# Tuning a nanobody against a DUF2203 protein

The target is a bacterial DUF2203 domain-containing protein, possibly just one domain of it. The site spans helices, strands and loops, mixing hydrophobic and charged side chains.

Target sequence: MGELIQILQRKRFSLAEAESLLPVIRRITQEAVQDFLILEEKLKRHQHAPDQWKEIEEEIAGVLNHWSEKIFKLGCQPKGIWLVDFDNGKGYYCWRYGDEGIDYFHGYHEGFAGRTAIRR

Starting nanobody: QVQLQESGGGLVQAGGSLRLSCAASGSTLRFYNVGWYRQAPGKQRELVAHSIVVSSPEYADSVKGRFTISRDNAKNTVYLQMNSLKPEDTAVYYCNALRTRSSGSVDDYWGQGTQVTVSS

The predicted pose of the binder on its target:
Amino acid sequence: MGELIQILQRKRFSLAEAESLLPVIRRITQEAVQDFLILEEKLKRHQHAPDQWKEIEEEIAGVLNHWSEKIFKLGCQPKGIWLVDFDNGKGYYCWRYGDEGIDYFHGYHEGFAGRTAIRR
Amino acid sequence: QVQLQESGGGLVQAGGSLRLSCAASGSTLRFYNVGWYRQAPGKQRELVAHSIVVSSPEYADSVKGRFTISRDNAKNTVYLQMNSLKPEDTAVYYCNALRTRSSGSVDDYWGQGTQVTVSS
């Protein structure tokens, strides 16, 4: 008898829970956006230098992966640059960098393009 | 500004294969989420496959195991390989490219669509 039964709880959010996390999500994303902006400018300056361009591209991938990992650790789902979904059991509350708050929802299979306003 | 051009649609017998292409001009697709959507007559547009910058591709349940989305960054093109086609796959297929800029604004571009018809 050495078998551990591990109960895996899927993180599900009420709107209030998602809103309480938003300040942390926004700060993490702002930091990543700033790092990405710097590297995007470097990429533009080196667009005719393939070796340097590839090195910069890998740095960008590192920024995106690091951001993604932080979002995952909070129980949220990163859905591209800079989209964060909060699973609520019926779909996702959806936040994009630039949104004032968590004002949108979309179904599990609708993506960002299918998001609609949450009535408050 | 990004312009998207779909190609590769056509008439095919059930069980056959097609490869759709979404070629972009005006900007690289590297930092865009790229999705294939489809709309059959009398139905709502639905997400079929989604290539997400920081995550694994996502697929509608109805196409899992049969369809594969992929990217060729050198050609600035995203593909949808469609195998084991069924009459219910008949639809107009649209390419969508979406990203949030560092400014917070959203780039959201759609192609004109390509018809896929699967005969019995």

Numbering runs sequentially along each chain, not by an antibody scheme. Every structure and outcome here reflects a prediction model's judgment, not a measurement. Each step modifies the best design so far and is compared with it.

## 1. Positions 30 and 54

Problem: What follows from R to L at position 30 (CDR1) and V to G at position 54 (CDR2)?

Solution: The pair is predicted to be neutral and is not kept. L30 trades a salt bridge with target E57 for packing against it and L43, perhaps offsetting the loss. G54, without a side chain, only grazes the target helix.

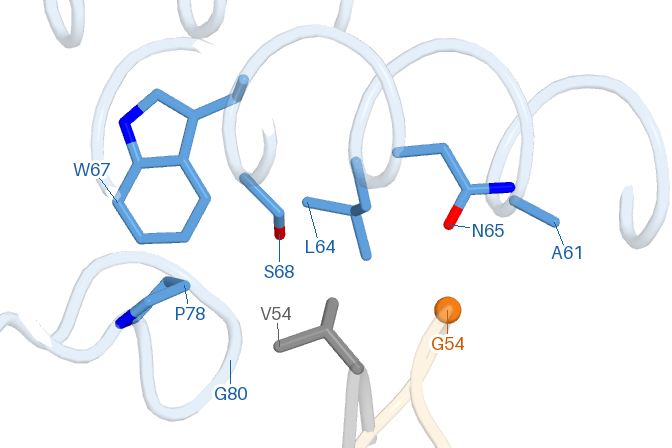
V to G at position 54 near target A61, L64 and N65, with the old side chain gray, the new orange and the target blue. Here and below, any dashes link polar atoms that lie close in one sampled model; some don't hold up in repeat predictions, and the text doesn't count them.

## 2. Positions 54, 105 and 106

Problem: How do V to F at position 54 and, in CDR3, S to E at 105 and V to T at 106 fare?

Solution: They are computed to be unfavorable. F54 lies against target I60, A61 and L64, while E105 finds no steady partner. Polar T106 hydrogen-bonds to target R96 but leaves F112.

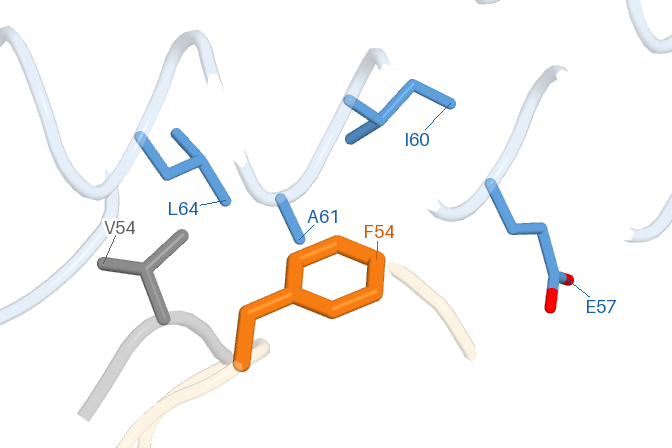
V to F at position 54 beside target I60, A61 and L64, with the old binder overlaid on the new pose.

## 3. Positions 30, 55 and 99

Problem: What about R to L at position 30, S to G at 55 and R to V at 99?

Solution: Binding is far less likely, by the model, which cannot place the nanobody reliably. Both arginines formed salt bridges, R30 with target E57 and R99 with E40. Since L30 was tolerated earlier, losing R99 is a plausible cause.

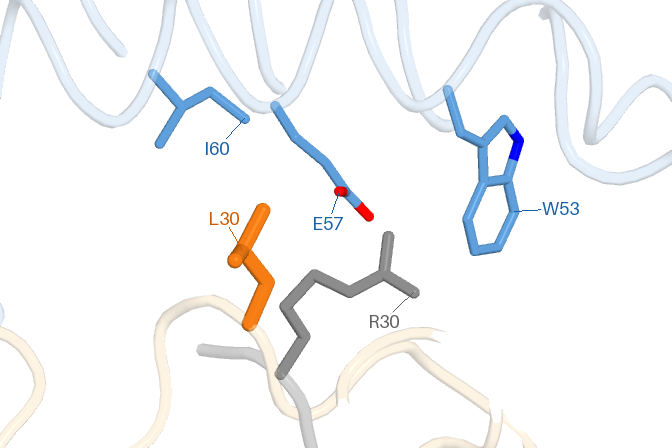
R to L at position 30 near target W53, E57 and I60.

## 4. Positions 30, 54, 101 and 106

Problem: Do R to I at position 30, V to A at 54, R to Y at 101 and V to P at 106 help?

Solution: The set is predicted to be neutral, so the starting design stays. The pose shifts, and Y101 rests on target F36 and L37. That may balance I30 losing the E57 salt bridge and P106 leaving target F112.

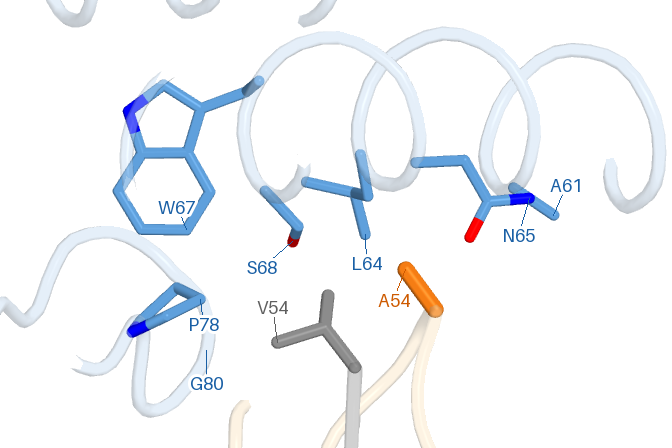
V to A at position 54 near target L64 and N65.

## 5. Positions 53, 54 and 106

Problem: What comes of V to P at position 53, V to F at 54 and V to I at 106?

Solution: The trio is predicted to be beneficial and is carried forward. P53 stays against target I81, F54 covers E57, I60, A61 and L64, and I106 holds both R96 and F112. Binder N33 moves its hydrogen bond from the target's K79 backbone to that of I81. F54 also appeared in step 2, so its value seems to depend on its companions.

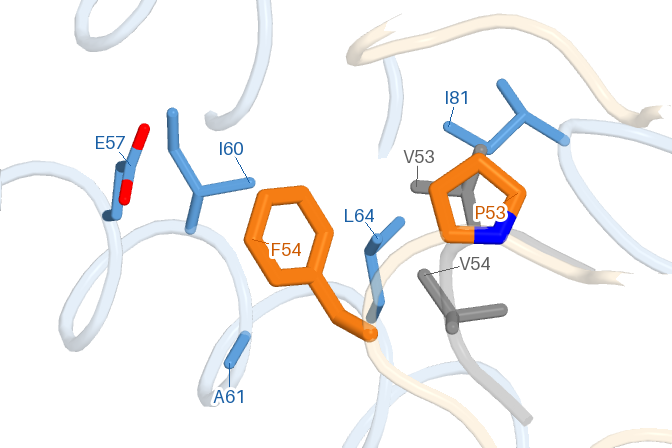
V to F at position 54 and V to P at 53 beside target I60, L64 and I81, with the old binder overlaid.

## 6. Positions 31 and 55

Problem: How does the design respond to F to L at position 31 and S to G at 55?

Solution: It is more likely to bind, by the model, and both substitutions are kept. The smaller L31 retains target F36, exchanging L43 and I60 for E40. Position 55 has no steady contact before or after, while binder Q44 gains a hydrogen bond to target E110. Neither substitution can be credited alone.

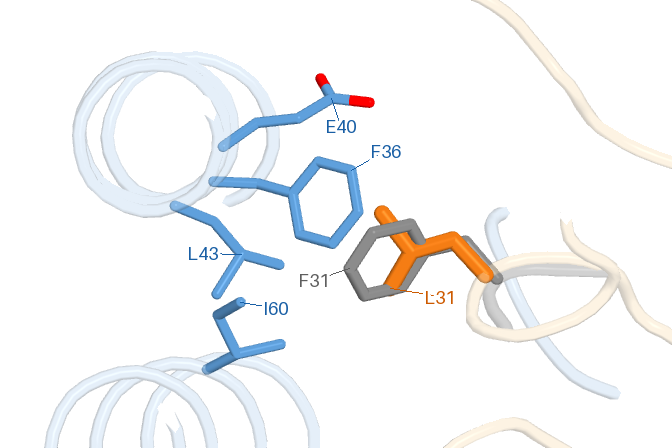
F to L at position 31 among target F36, E40, L43 and I60.

## 7. Positions 33, 54 and 58

Problem: What happens with N to F at position 33, F to L at 54 and E to D at 58?

Solution: These are predicted to be strongly deleterious, and no reliable pose emerges. Phenylalanine cannot reproduce N33's hydrogen bond to the target's I81 backbone, which may contribute.

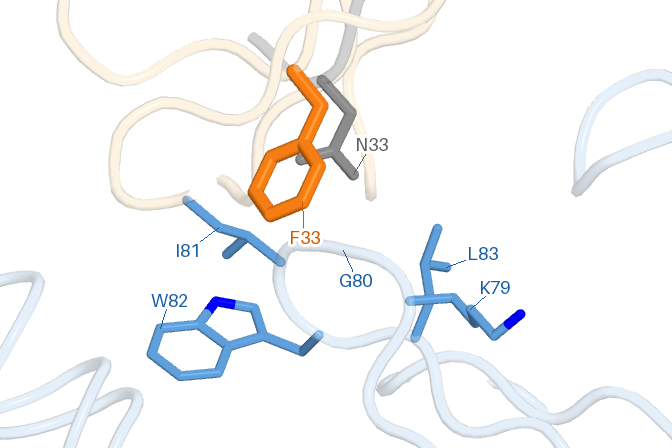
N to F at position 33 near target K79, G80 and I81.

## 8. Positions 53 and 54

Problem: What do P to V at position 53 and F to L at 54 do?

Solution: They are computed to be highly unfavorable. V53 slips off target I81, and L54 rests on L64 instead of E57, I60 and A61. Binder N33 also loses its I81 bond, suggesting that this CDR2 pair helps seat CDR1.

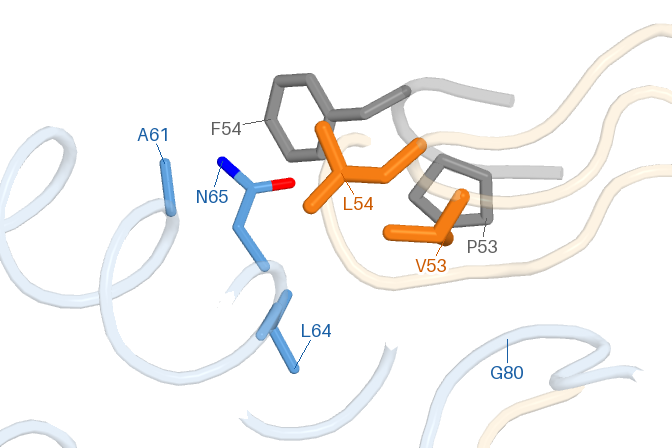
F to L at position 54 and P to V at 53 near target L64 and G80, with the old binder overlaid.

## 9. Positions 30, 52, 100 and 106

Problem: How do R to N at position 30, I to Q at 52, T to A at 100 and I to T at 106 fare?

Solution: Binding becomes much less likely, by the model. N30 loses the salt bridge to target E57, A100 leaves W82 and Y97, and T106 leaves F112. New hydrogen bonds to target G80, I81 and R96 apparently do not compensate.

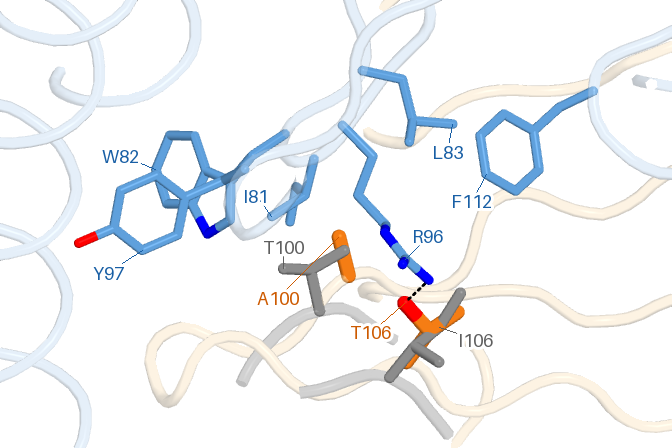
T to A at position 100 and I to T at 106 near target W82, R96, Y97 and F112.

## 10. Positions 31, 33 and 54

Problem: What results from L to D at position 31, N to Q at 33 and F to R at 54?

Solution: The combination is predicted to be strongly deleterious, with no dependable pose. Charges replace side chains that covered target F36 and I60, probably a poor match for such greasy surfaces.

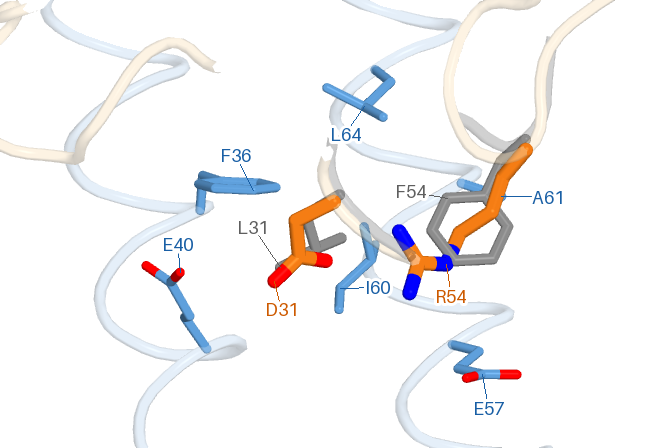
F to R at position 54 and L to D at 31 near target F36, E40 and I60, overlaid on the earlier design's pose.

## 11. Positions 53, 54 and 100

Problem: What about P to L at position 53, F to W at 54 and T to Y at 100?

Solution: This set is computed to be very unfavorable. The pose shifts: W54 moves toward target W67, S68 and F72, Y100 leaves W82 and Y97, and binder N33 loses its I81 bond. The extra bulk may push the loops out of place.

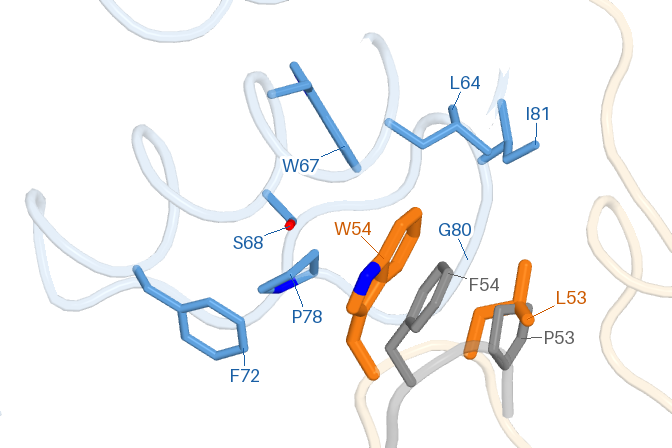
F to W at position 54 and P to L at 53 near target W67, F72 and G80, with the old binder overlaid.

## 12. Positions 98 and 101

Problem: What is the effect of L to Q at position 98 and R to H at 101?

Solution: It is predicted to be deleterious. Q98 keeps target F112 but loses L83, and binder I106 comes off F112. Position 101 only brushes the target either way, so polarity at 98 is the likelier cause.

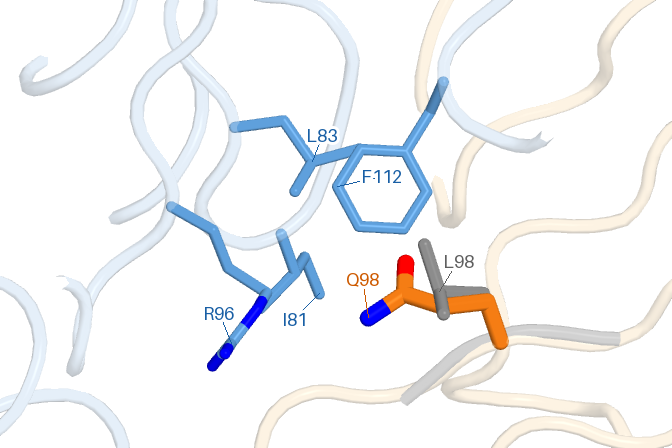
L to Q at position 98 near target L83 and F112.

## 13. Positions 30, 31, 52 and 102

Problem: What follows from R to D at position 30, L to R at 31, I to H at 52 and S to M at 102?

Solution: The nanobody is far less likely to bind, by the model, and its placement is uncertain. D30 could repel target E57, and R31 puts charge where leucine covered F36.

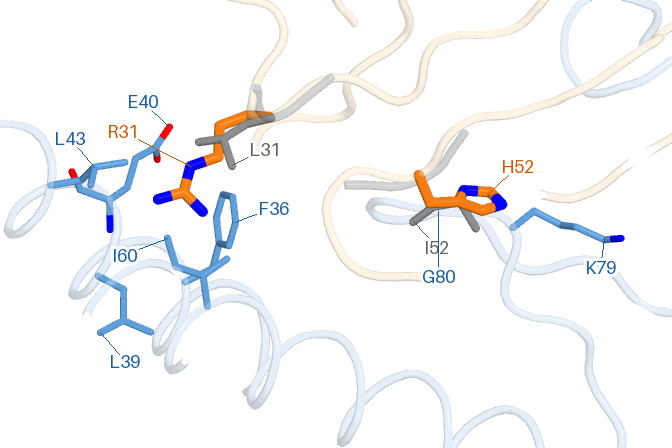
L to R at position 31 and I to H at 52 near target F36 and G80, overlaid on the earlier design's pose.

## 14. Positions 58 and 98

Problem: How do E to D at position 58 and L to E at 98 fare?

Solution: They are computed to be strongly unfavorable. D58 preserves the salt bridge to target K79. E98 gains one with R96 but abandons L83 and F112. As in step 12, this patch seems to prefer a hydrophobic partner.

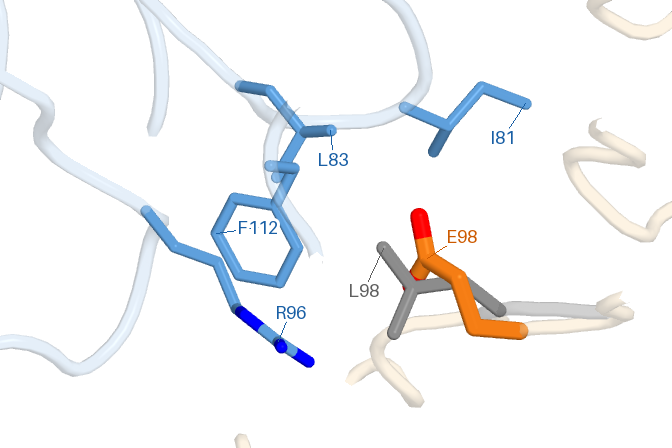
L to E at position 98 near target L83, R96 and F112.

## 15. Positions 30, 33 and 54

Problem: What comes of R to L at position 30, N to Q at 33 and F to L at 54?

Solution: The result is predicted to be highly deleterious. L30 loses the salt bridge to target E57, the longer Q33 misses the I81 backbone, and L54 covers less helix. L30 was tolerated in step 1, casting more suspicion on the other two.

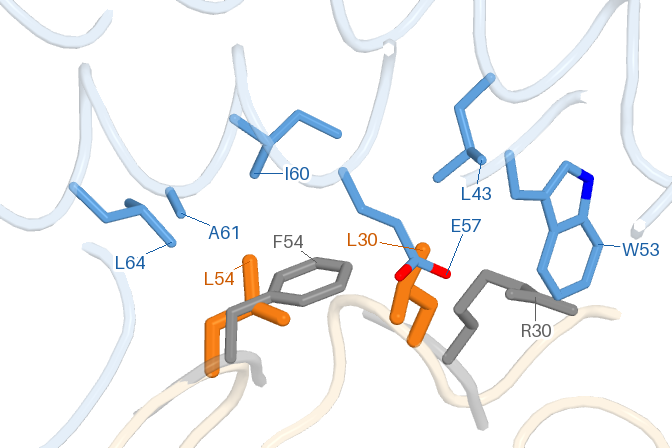
F to L at position 54 and R to L at 30 near target L43, E57, I60 and A61.

## 16. Positions 29, 34, 100 and 105

Problem: What happens with L to I at position 29, V to I at 34, T to S at 100 and S to D at 105?

Solution: These are predicted to be beneficial and are kept. S100 still rests on target W82 and Y97 while adding hydrogen bonds with R96 and the I81 and Y97 backbones. A smaller hydroxyl side chain may fit more closely, though it was not tried alone. I29 and I34 have no steady target contact, and D105 only skims target R96.

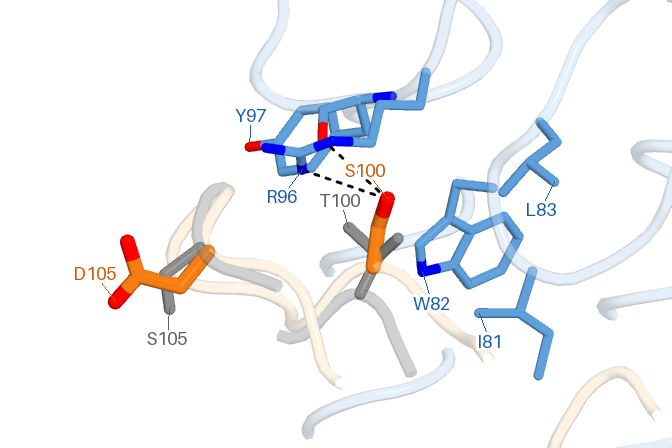
T to S at position 100 and S to D at 105 near target I81, W82, R96 and Y97.

## What the target wants

The best design combines steps 5, 6 and 16. By the model, it is far more likely to bind than the start, and its interface is predicted with confidence.

Final nanobody: QVQLQESGGGLVQAGGSLRLSCAASGSTIRLYNIGWYRQAPGKQRELVAHSIPFGSPEYADSVKGRFTISRDNAKNTVYLQMNSLKPEDTAVYYCNALRSRSSGDIDDYWGQGTQVTVSS

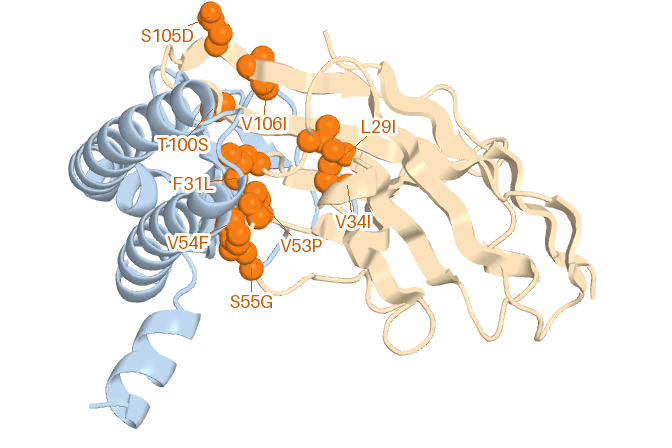
The final complex, with the target pale blue, the binder pale orange and substituted side chains as orange spheres.

On the helices, the predictions favor binder L31 against target F36, and F54, alongside P53, against I60, A61 and L64. Around target F112 they favor hydrophobic L98 and I106. Small polar side chains suit the target backbone, with N33 bonding to I81 and S100 to Y97. Binder R99, E58 and R30 pair with target E40, K79 and E57 respectively, though R30 appears replaceable by a hydrophobic residue.

The predictions disfavor designs with charge at binder positions 31 or 54, polarity at 98 or 106, larger residues at 33, or leucine or tryptophan replacing F54. These substitutions all came in groups, so each individual preference remains an inference.